# A nanobody on the flank of thioredoxin

The binder covers a patch of an alphaproteobacterial thioredoxin where two helices meet the edge of a sheet. The surface mixes hydrophobic side chains, charged groups and exposed backbone. All structures and binding effects here are presumably reasonable guesses from a structure prediction model, and none is a measurement.

Target sequence: MSNLVSISDSDFEVQAIRSDLPVLLDFTASWCAPCKALLPALEDVAAAVAGRGRILKIDVDDNPDLAKRFEVRGVPTLILMKDGEVKERLMGQHSRGKLLAKFEQYIEEAN

Starting nanobody: QVQLVESGGGLVQPGRSLRLSCAASGYLVRFMLVAWYRQAPGKQRELVASINILDRTEYADSVKGRFTISRDNGKNTVYLQMNSLKPEDTAVYYCNVGKGKYWGQGTQVTVSS

Computed backbone of the complex, before any changes:
Amino acid sequence: MSNLVSISDSDFEVQAIRSDLPVLLDFTASWCAPCKALLPALEDVAAAVAGRGRILKIDVDDNPDLAKRFEVRGVPTLILMKDGEVKERLMGQHSRGKLLAKFEQYIEEAN
Amino acid sequence: QVQLVESGGGLVQPGRSLRLSCAASGYLVRFMLVAWYRQAPGKQRELVASINILDRTEYADSVKGRFTISRDNGKNTVYLQMNSLKPEDTAVYYCNVGKGKYWGQGTQVTVSS
Repeated sequence: MSNLVSISDSDFEVQAIRSDLPVLLDFTASWCAPCKALLPALEDVAAAVAGRGRILKIDVDDNPDLAKRFEVRGVPTLILMKDGEVKERLMGQHSRGKLLAKFEQYIEEAN
Repeated sequence: QVQLVESGGGLVQPGRSLRLSCAASGYLVRFMLVAWYRQAPGKQRELVASINILDRTEYADSVKGRFTISRDNGKNTVYLQMNSLKPEDTAVYYCNVGKGKYWGQGTQVTVSS
């Protein structure tokens, strides 16, 4: 949780669309037990890609218009974005290794 | 892989209108940043208009107020409505996604008397 940033409709364009880095969107909810179970993996991935990618949490109850626009039908739903475009959609539970590997596909060579 | 096909160009008199279409396949335009660029002979390709996945639009100063970009997600197509055309709008118009990664073949717009 310490490395995961929560965002809303009001800052979505700046934080996700206009990001210079790949962004993993975590569509989540406070009542979602699988979402809480995924948090340790997301925190590990966020630390591993720090400075090269970002993970952003979006609560679907607080941000229903974003959830609708991204066609989120259940939580957790993970959406990987780069250059203002959706690149991957992942639903349900995923291992740290799979999430990191997906993220690394889109991290630019800058390092 | 995304494929883009532009259409709607032509020869028109100054002050007239044209509507360009960019039909996409291989991915949904609703999840893309789509842009129109143009390139006049002897000049660099320049951004004309863009529309992002939140439907926020941007325009070059030279076309603001005259051109409108829009998206029809049902047809997987992006449009550029060009009103009040001027001779300086003469160019090949390209649609683009992926920040320069995928381009159409272009459609010629010629504005002359």

Numbering runs sequentially along each chain, without an antibody scheme. The nanobody's CDR1 loop follows the target strand carrying Glu85 and Val86. CDR2 covers target Phe12, Ile17, Arg69 and Phe70, while CDR3 sits by target Asp83 and Glu85. All replacements are in the binder, and each variant is compared with the working design, the best so far.

## The strand edge and its charged neighbours

What does p.Tyr27Trp/p.Leu33Trp do in CDR1?

Result: Predicted affinity decreases, and the starting design stays. Tyr27 only grazes target Lys87, while Leu33 makes a backbone hydrogen bond to target Glu85. The double tryptophan variant cannot be placed reliably, perhaps because a large ring crowds the strand edge.

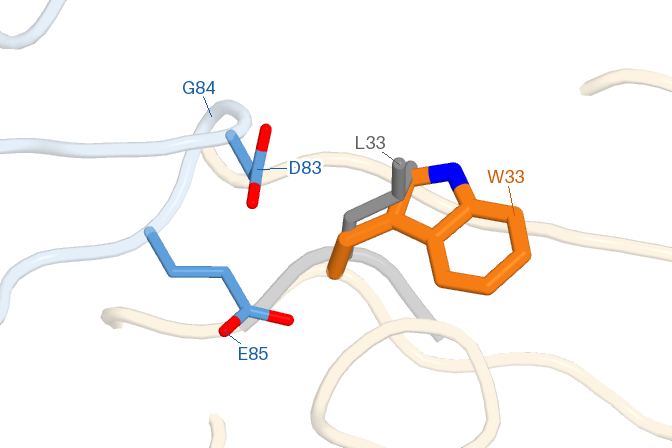
Close-up of p.Leu33Trp by target Asp83, Gly84 and Glu85, with the old side chain gray, the new one orange and the target blue. Here and below, any dashes link polar atoms that lie close in one sampled model; the text follows the consensus of the predictions, so the two can differ.

How does p.Arg30His/p.Arg56Lys/p.Val97His, spanning all three loops, fare?

Result: It is predicted to bind much more tightly and becomes the working design. His30 trades arginine's salt bridge with target Glu71 for a hydrogen bond, and Lys56 preserves the salt bridge to target Glu13. Where valine hardly reaches target Glu85, His97 packs against it and forms a hydrogen bond. A polar ring plausibly suits that carboxylate, though the three replacements share the credit.

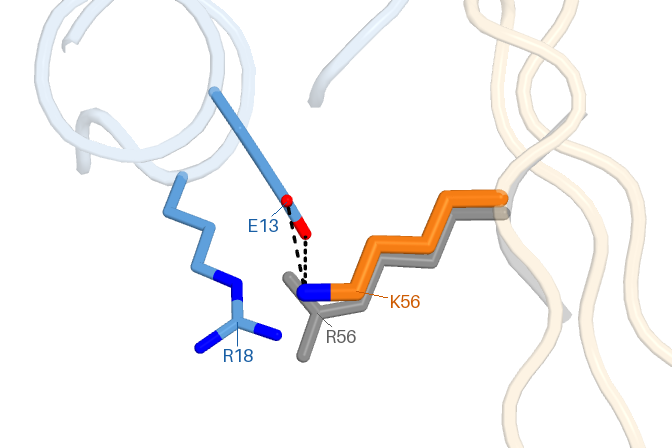
Close-up of p.Arg56Lys with target Glu13 and Arg18.

## The hydrophobic patch and the strand beside it

What follows from p.Phe31Trp/p.Leu54Asp?

Result: The pair is predicted to be very harmful and is dropped. Phe31 packs against target Glu71 and Val86 and pairs backbones with Val86. Leu54 rests on target Phe12, Glu13 and Ile17. The variant has no dependable pose, possibly because aspartate is costly to bury on a largely hydrophobic surface.

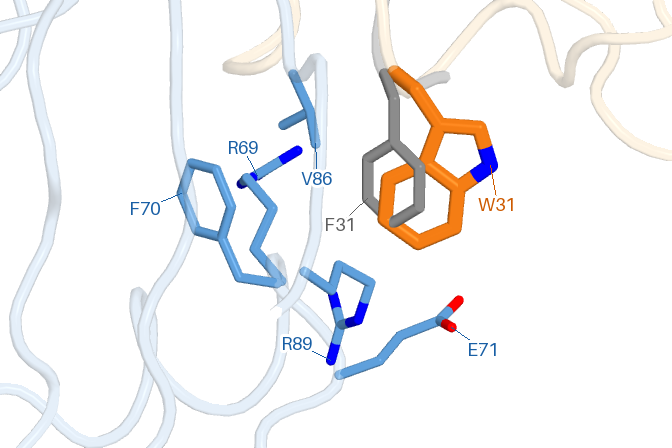
Close-up of p.Phe31Trp, overlaid on the earlier pose, with target Arg69, Phe70, Glu71, Val86 and Arg89.

What happens in CDR2 with p.Ile53Thr/p.Leu54Lys/p.Glu58Asp?

Result: Predicted affinity decreases sharply, so the working design stands. Ile53 lies against target Ile17, Phe70 and Met81, next to Leu54, while Glu58 forms a salt bridge with target Arg18. The new arrangement is uncertain. Threonine and lysine probably cover the nonpolar patch poorly, and the shorter aspartate may fall short of the arginine.

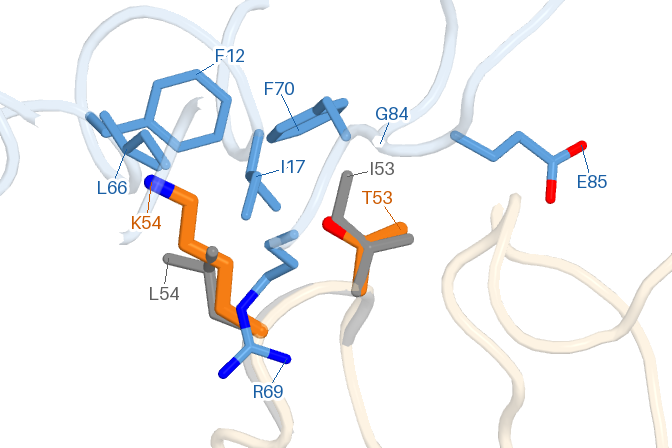
Close-up of p.Ile53Thr/p.Leu54Lys, overlaid on the earlier pose, with target Phe12, Ile17, Arg69 and Phe70.

What is the effect of p.Met32Arg/p.Leu33Tyr?

Result: This is expected to hurt badly and is set aside. Met32 just brushes target Glu85, and Leu33 packs on target Gly84 while its backbone bonds to Glu85. Arginine could in principle pair with the glutamate, but no trustworthy complex emerges. As with tryptophan, bulk at position 33 may be an obstacle.

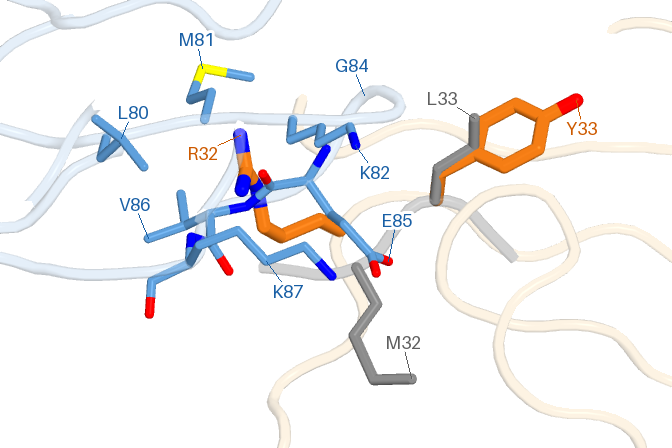
Close-up of p.Met32Arg/p.Leu33Tyr, overlaid on the earlier pose, with target Gly84, Glu85, Val86 and Lys87.

Where does p.Asn52Thr/p.Ile53Leu lead?

Result: The variant is predicted to bind far more weakly and is not kept. Asn52 and Ile53 both touch target Ile17, and the backbone of Ile53 bonds to target Arg69. After the replacements, the binder's position is unresolved. Leucine is as hydrophobic as isoleucine but branches farther from the backbone, so shape may matter here.

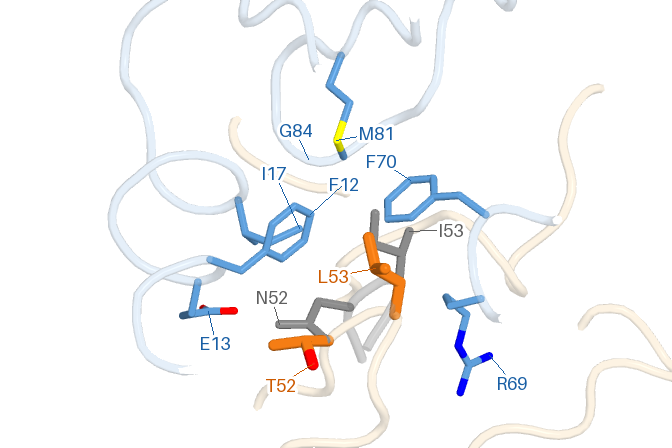
Close-up of p.Asn52Thr/p.Ile53Leu with target Ile17, Arg69, Phe70 and Met81.

What does p.Met32Tyr/p.His97Val/p.Lys99Arg bring?

Result: A large decrease in predicted affinity leaves the working design in place. Met32 contributes little contact, Lys99 packs on target Asp83, and His97 hydrogen-bonds to target Glu85. Valine's side chain cannot make that bond, which may contribute, but with three replacements and no reliable pose the cause stays open.

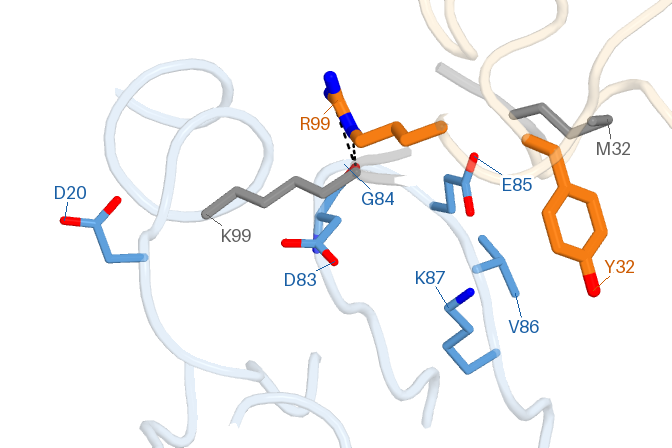
Close-up of p.Met32Tyr/p.Lys99Arg with target Asp20, Asp83, Gly84 and Glu85.

How does the binder respond to p.Leu33Tyr/p.Leu54Asn?

Result: These replacements are predicted to be strongly harmful and are discarded. One leucine sits on target Gly84, the other on target Phe12, Glu13 and Ile17, and the variant finds no convincing placement. Tyrosine may crowd the first site, while asparagine, though uncharged, probably covers the second poorly.

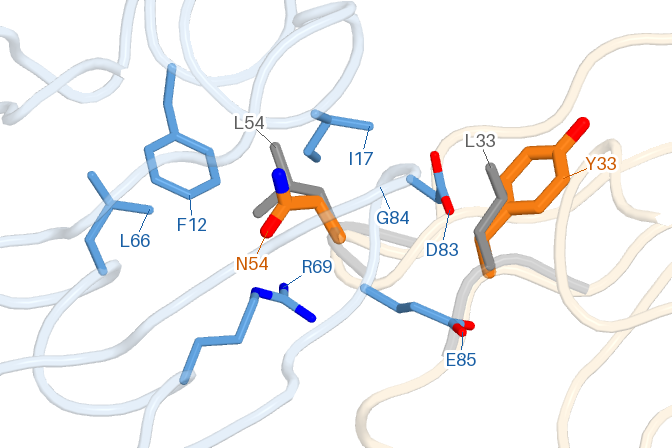
Close-up of p.Leu33Tyr/p.Leu54Asn, overlaid on the earlier pose, with target Phe12, Ile17, Gly84 and Glu85.

What changes with p.Leu33His/p.Ile53Val?

Result: Predicted affinity increases, and both replacements enter the working design. His33 keeps leucine's contacts with target Gly84 and Glu85. Val53 still packs on target Ile17 and Phe70 and keeps the backbone bond to target Arg69, but touches target Glu85 in place of Met81. Meanwhile, binder His30 gains hydrogen bonds to Arg69. The compact pair may let the loops settle differently, although neither replacement is tested alone.

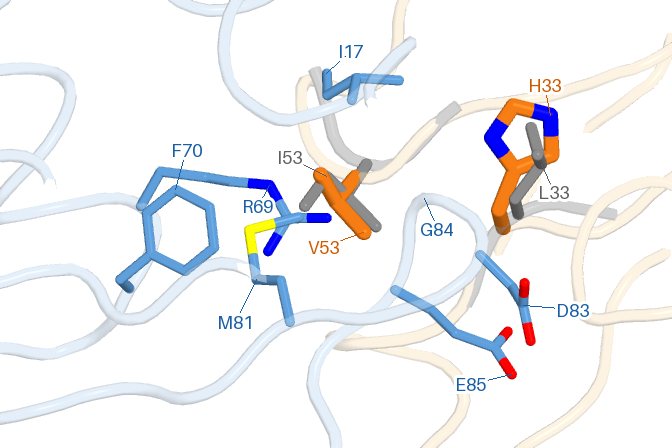
Close-up of p.Leu33His/p.Ile53Val with target Ile17, Phe70, Met81, Gly84 and Glu85.

## CDR3 at the Asp83 turn

What comes of p.Gly98Asn/p.Tyr102Arg?

Result: The pair is expected to hurt greatly and is not adopted. Gly98 makes a backbone hydrogen bond to target Glu85, whereas Asn98 bonds to the backbone of target Asp83. Arg102 loses tyrosine's faint contacts, and binder Lys99 loses its bond to the backbone of target Ile17. A side chain at position 98 may push the loop out of place.

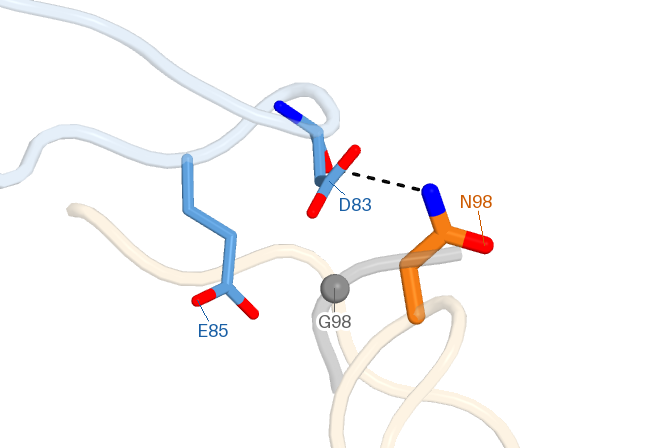
Close-up of p.Gly98Asn with target Asp83 and Glu85.

And what of p.Gly98Leu/p.Lys101Arg?

Result: Predicted affinity decreases steeply, and the working design is unchanged. The Gly98 bond to target Glu85 disappears, as does the Lys101 salt bridge with target Asp83. Neither new residue holds a stable contact. Since arginine preserves the charge, this again suggests that the loop needs glycine's small size or flexibility.

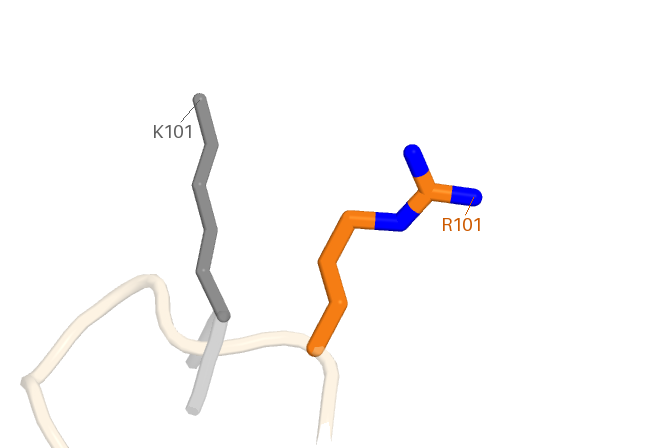
Close-up of p.Lys101Arg, with the earlier binder overlaid on the new pose.

## Around Phe70 and Arg69

How does p.Val53Leu/p.Leu54Phe compare?

Result: It is predicted to bind much more weakly and is left behind. Val53 and Leu54 together cover target Phe12, Ile17 and Phe70. Their larger substitutes yield no credible pose, suggesting that hydrophobicity is insufficient without the matching shape.

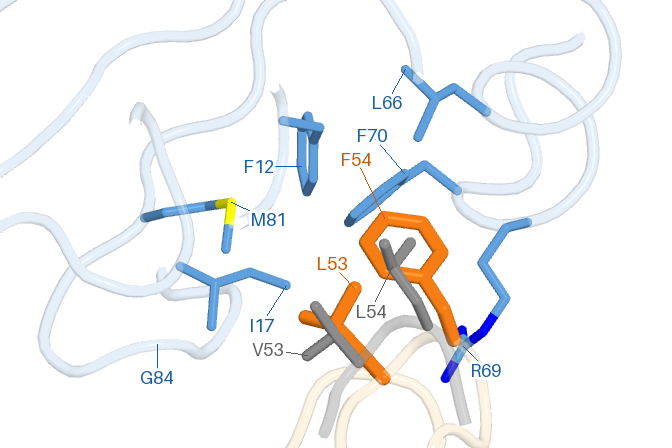
Close-up of p.Val53Leu/p.Leu54Phe, overlaid on the earlier pose, with target Phe12, Ile17, Arg69 and Phe70.

What does p.Val29Ile/p.Met32Phe/p.Val53Ile do?

Result: The set is predicted to be very harmful and is not retained. Position 29 makes no lasting contact either way. Phe32 packs on target Glu85, which methionine only skims, while Ile53 keeps target Ile17 and Phe70 but loses Glu85. Binder Tyr27 loses its hydrogen bond to target Val86, and His30 loses backbone-mediated bonds with target Arg69. Added bulk may shift CDR1.

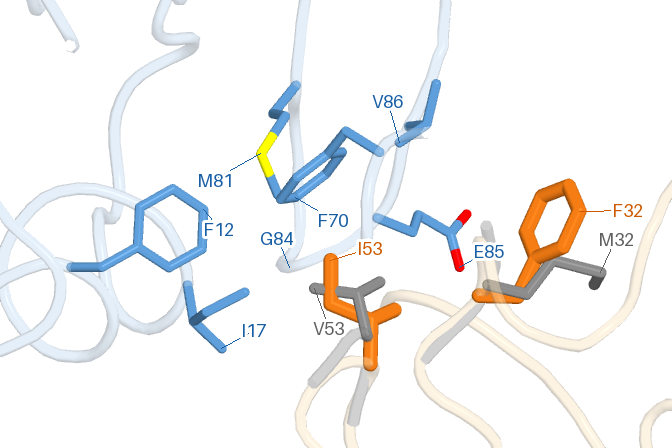
Close-up of p.Met32Phe/p.Val53Ile with target Ile17, Phe70, Glu85 and Val86.

What is the outcome of p.Val53Phe/p.Leu54Ile/p.Tyr102Phe?

Result: Predicted affinity decreases heavily, so nothing carries forward. Phe53 keeps target Phe70 and trades Ile17 and Glu85 for Phe12, Arg69 and Val86. Ile54 adds target Arg69 to leucine's contacts, and Phe102 loses tyrosine's marginal ones. Binder His30 gives up most of its hold on Arg69, which the new packing apparently cannot repay.

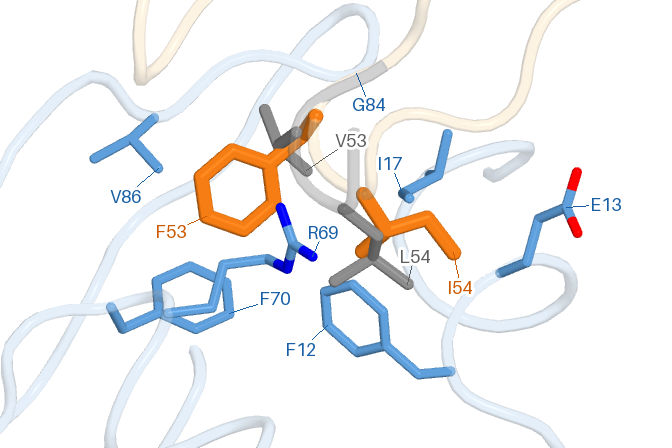
Close-up of p.Val53Phe/p.Leu54Ile with target Phe12, Ile17, Arg69, Phe70 and Val86.

What happens when p.His30Arg/p.His33Leu/p.Val53Ile restores the starting residues at these positions?

Result: The variant is predicted to bind more weakly, and the working design holds. Arg30 regains the salt bridge with target Glu71 but keeps only a bond to the backbone of target Arg69. Leu33 matches histidine's contacts, while Ile53 regains target Met81 and loses its backbone bond to Arg69. The network around Arg69 seems worth more than the salt bridge.

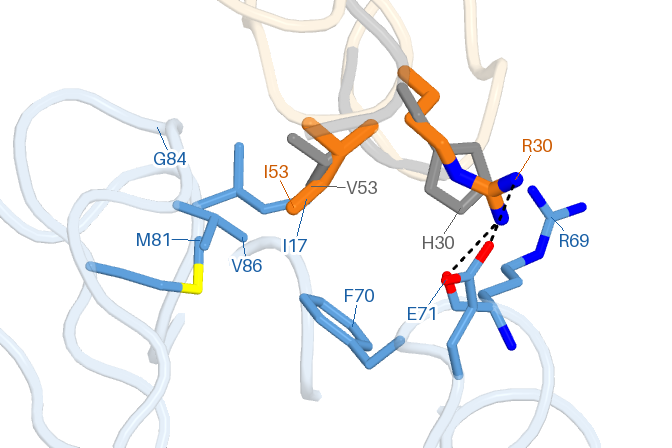
Close-up of p.His30Arg/p.Val53Ile with target Arg69, Phe70, Glu71 and Met81.

## The rim of the interface

How does p.His30Tyr/p.Lys99Leu fare?

Result: It is expected to hurt severely and is dropped. His30 bonds to target Arg69, while Lys99 packs on target Asp83 and bonds to the backbone of target Ile17. The variant's placement is doubtful. Tyrosine may not reproduce histidine's geometry, and leucine has no side-chain hydrogen bond donor.

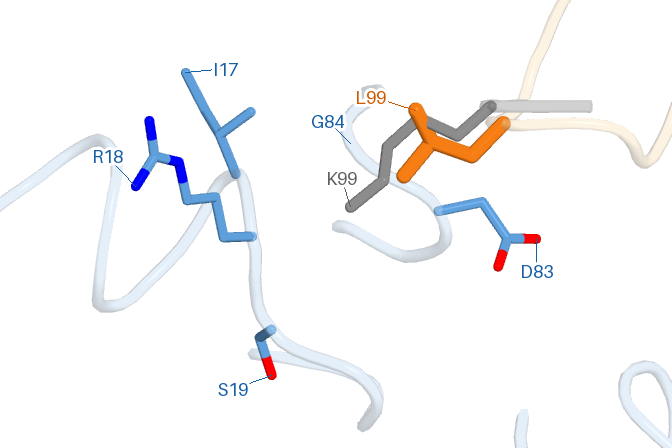
Close-up of p.Lys99Leu, overlaid on the earlier pose, with target Ile17, Arg18, Asp83 and Gly84.

What follows from p.Tyr27His/p.Phe31Asp?

Result: The pair is predicted to be helpful and joins the working design. His27 keeps the hydrogen bond to the backbone of target Val86 without tyrosine's packing. Asp31 gives up packing on target Phe70 and Glu71, preserves the contacts with Val86, and forms a salt bridge with target Arg89, which phenylalanine merely leans on. That charge pairing is a plausible source of the gain, though it is not isolated.

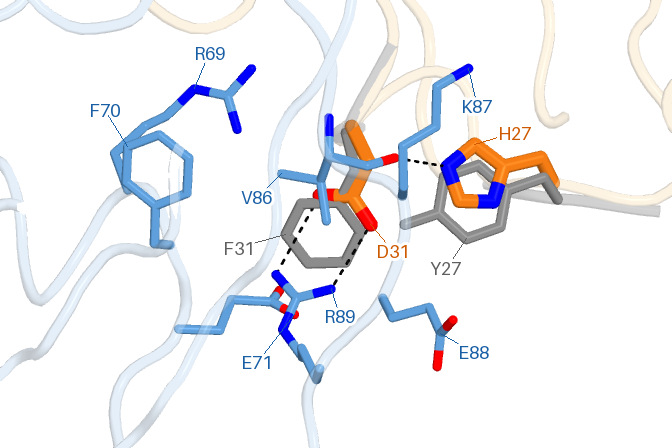
Close-up of p.Tyr27His/p.Phe31Asp with target Phe70, Glu71, Val86 and Arg89.

## What this surface asks of a binder

The best design carries p.Tyr27His/p.Arg30His/p.Phe31Asp/p.Leu33His/p.Ile53Val/p.Arg56Lys/p.Val97His. It has a confidently modelled interface and is predicted to bind far more tightly than the starting nanobody.

Final nanobody: QVQLVESGGGLVQPGRSLRLSCAASGHLVHDMHVAWYRQAPGKQRELVASINVLDKTEYADSVKGRFTISRDNGKNTVYLQMNSLKPEDTAVYYCNHGKGKYWGQGTQVTVSS

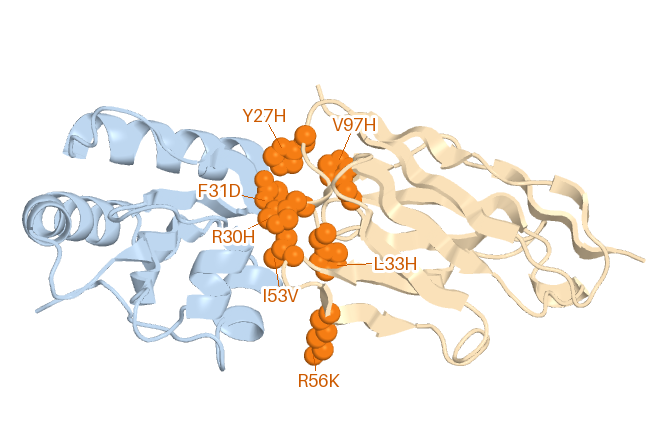
The whole final complex, with the target pale blue, the binder pale orange and side chains that differ from the start as orange spheres.

The predictions favor modest hydrophobic side chains, binder Val53 and Leu54, over target Phe12, Ile17 and Phe70. Along the strand, they favor hydrogen bonds to target Val86 from binder positions 27 and 31, and to target Glu85 from His97 and the backbones of His33 and Gly98. Binder His30 supplies the polar network with target Arg69.

Complementary charges surround this core: binder Asp31 meets target Arg89, Asp55 meets target Arg69, Lys56 meets target Glu13, and Lys101 meets target Asp83.

The predictions argue against polar or bulkier residues at binder positions 53 and 54, large aromatic rings at 32 and 33, and replacing Gly98. Because every variant combines replacements, these preferences are inferences, but together they point to compact side chains that leave the backbone hydrogen bonds intact.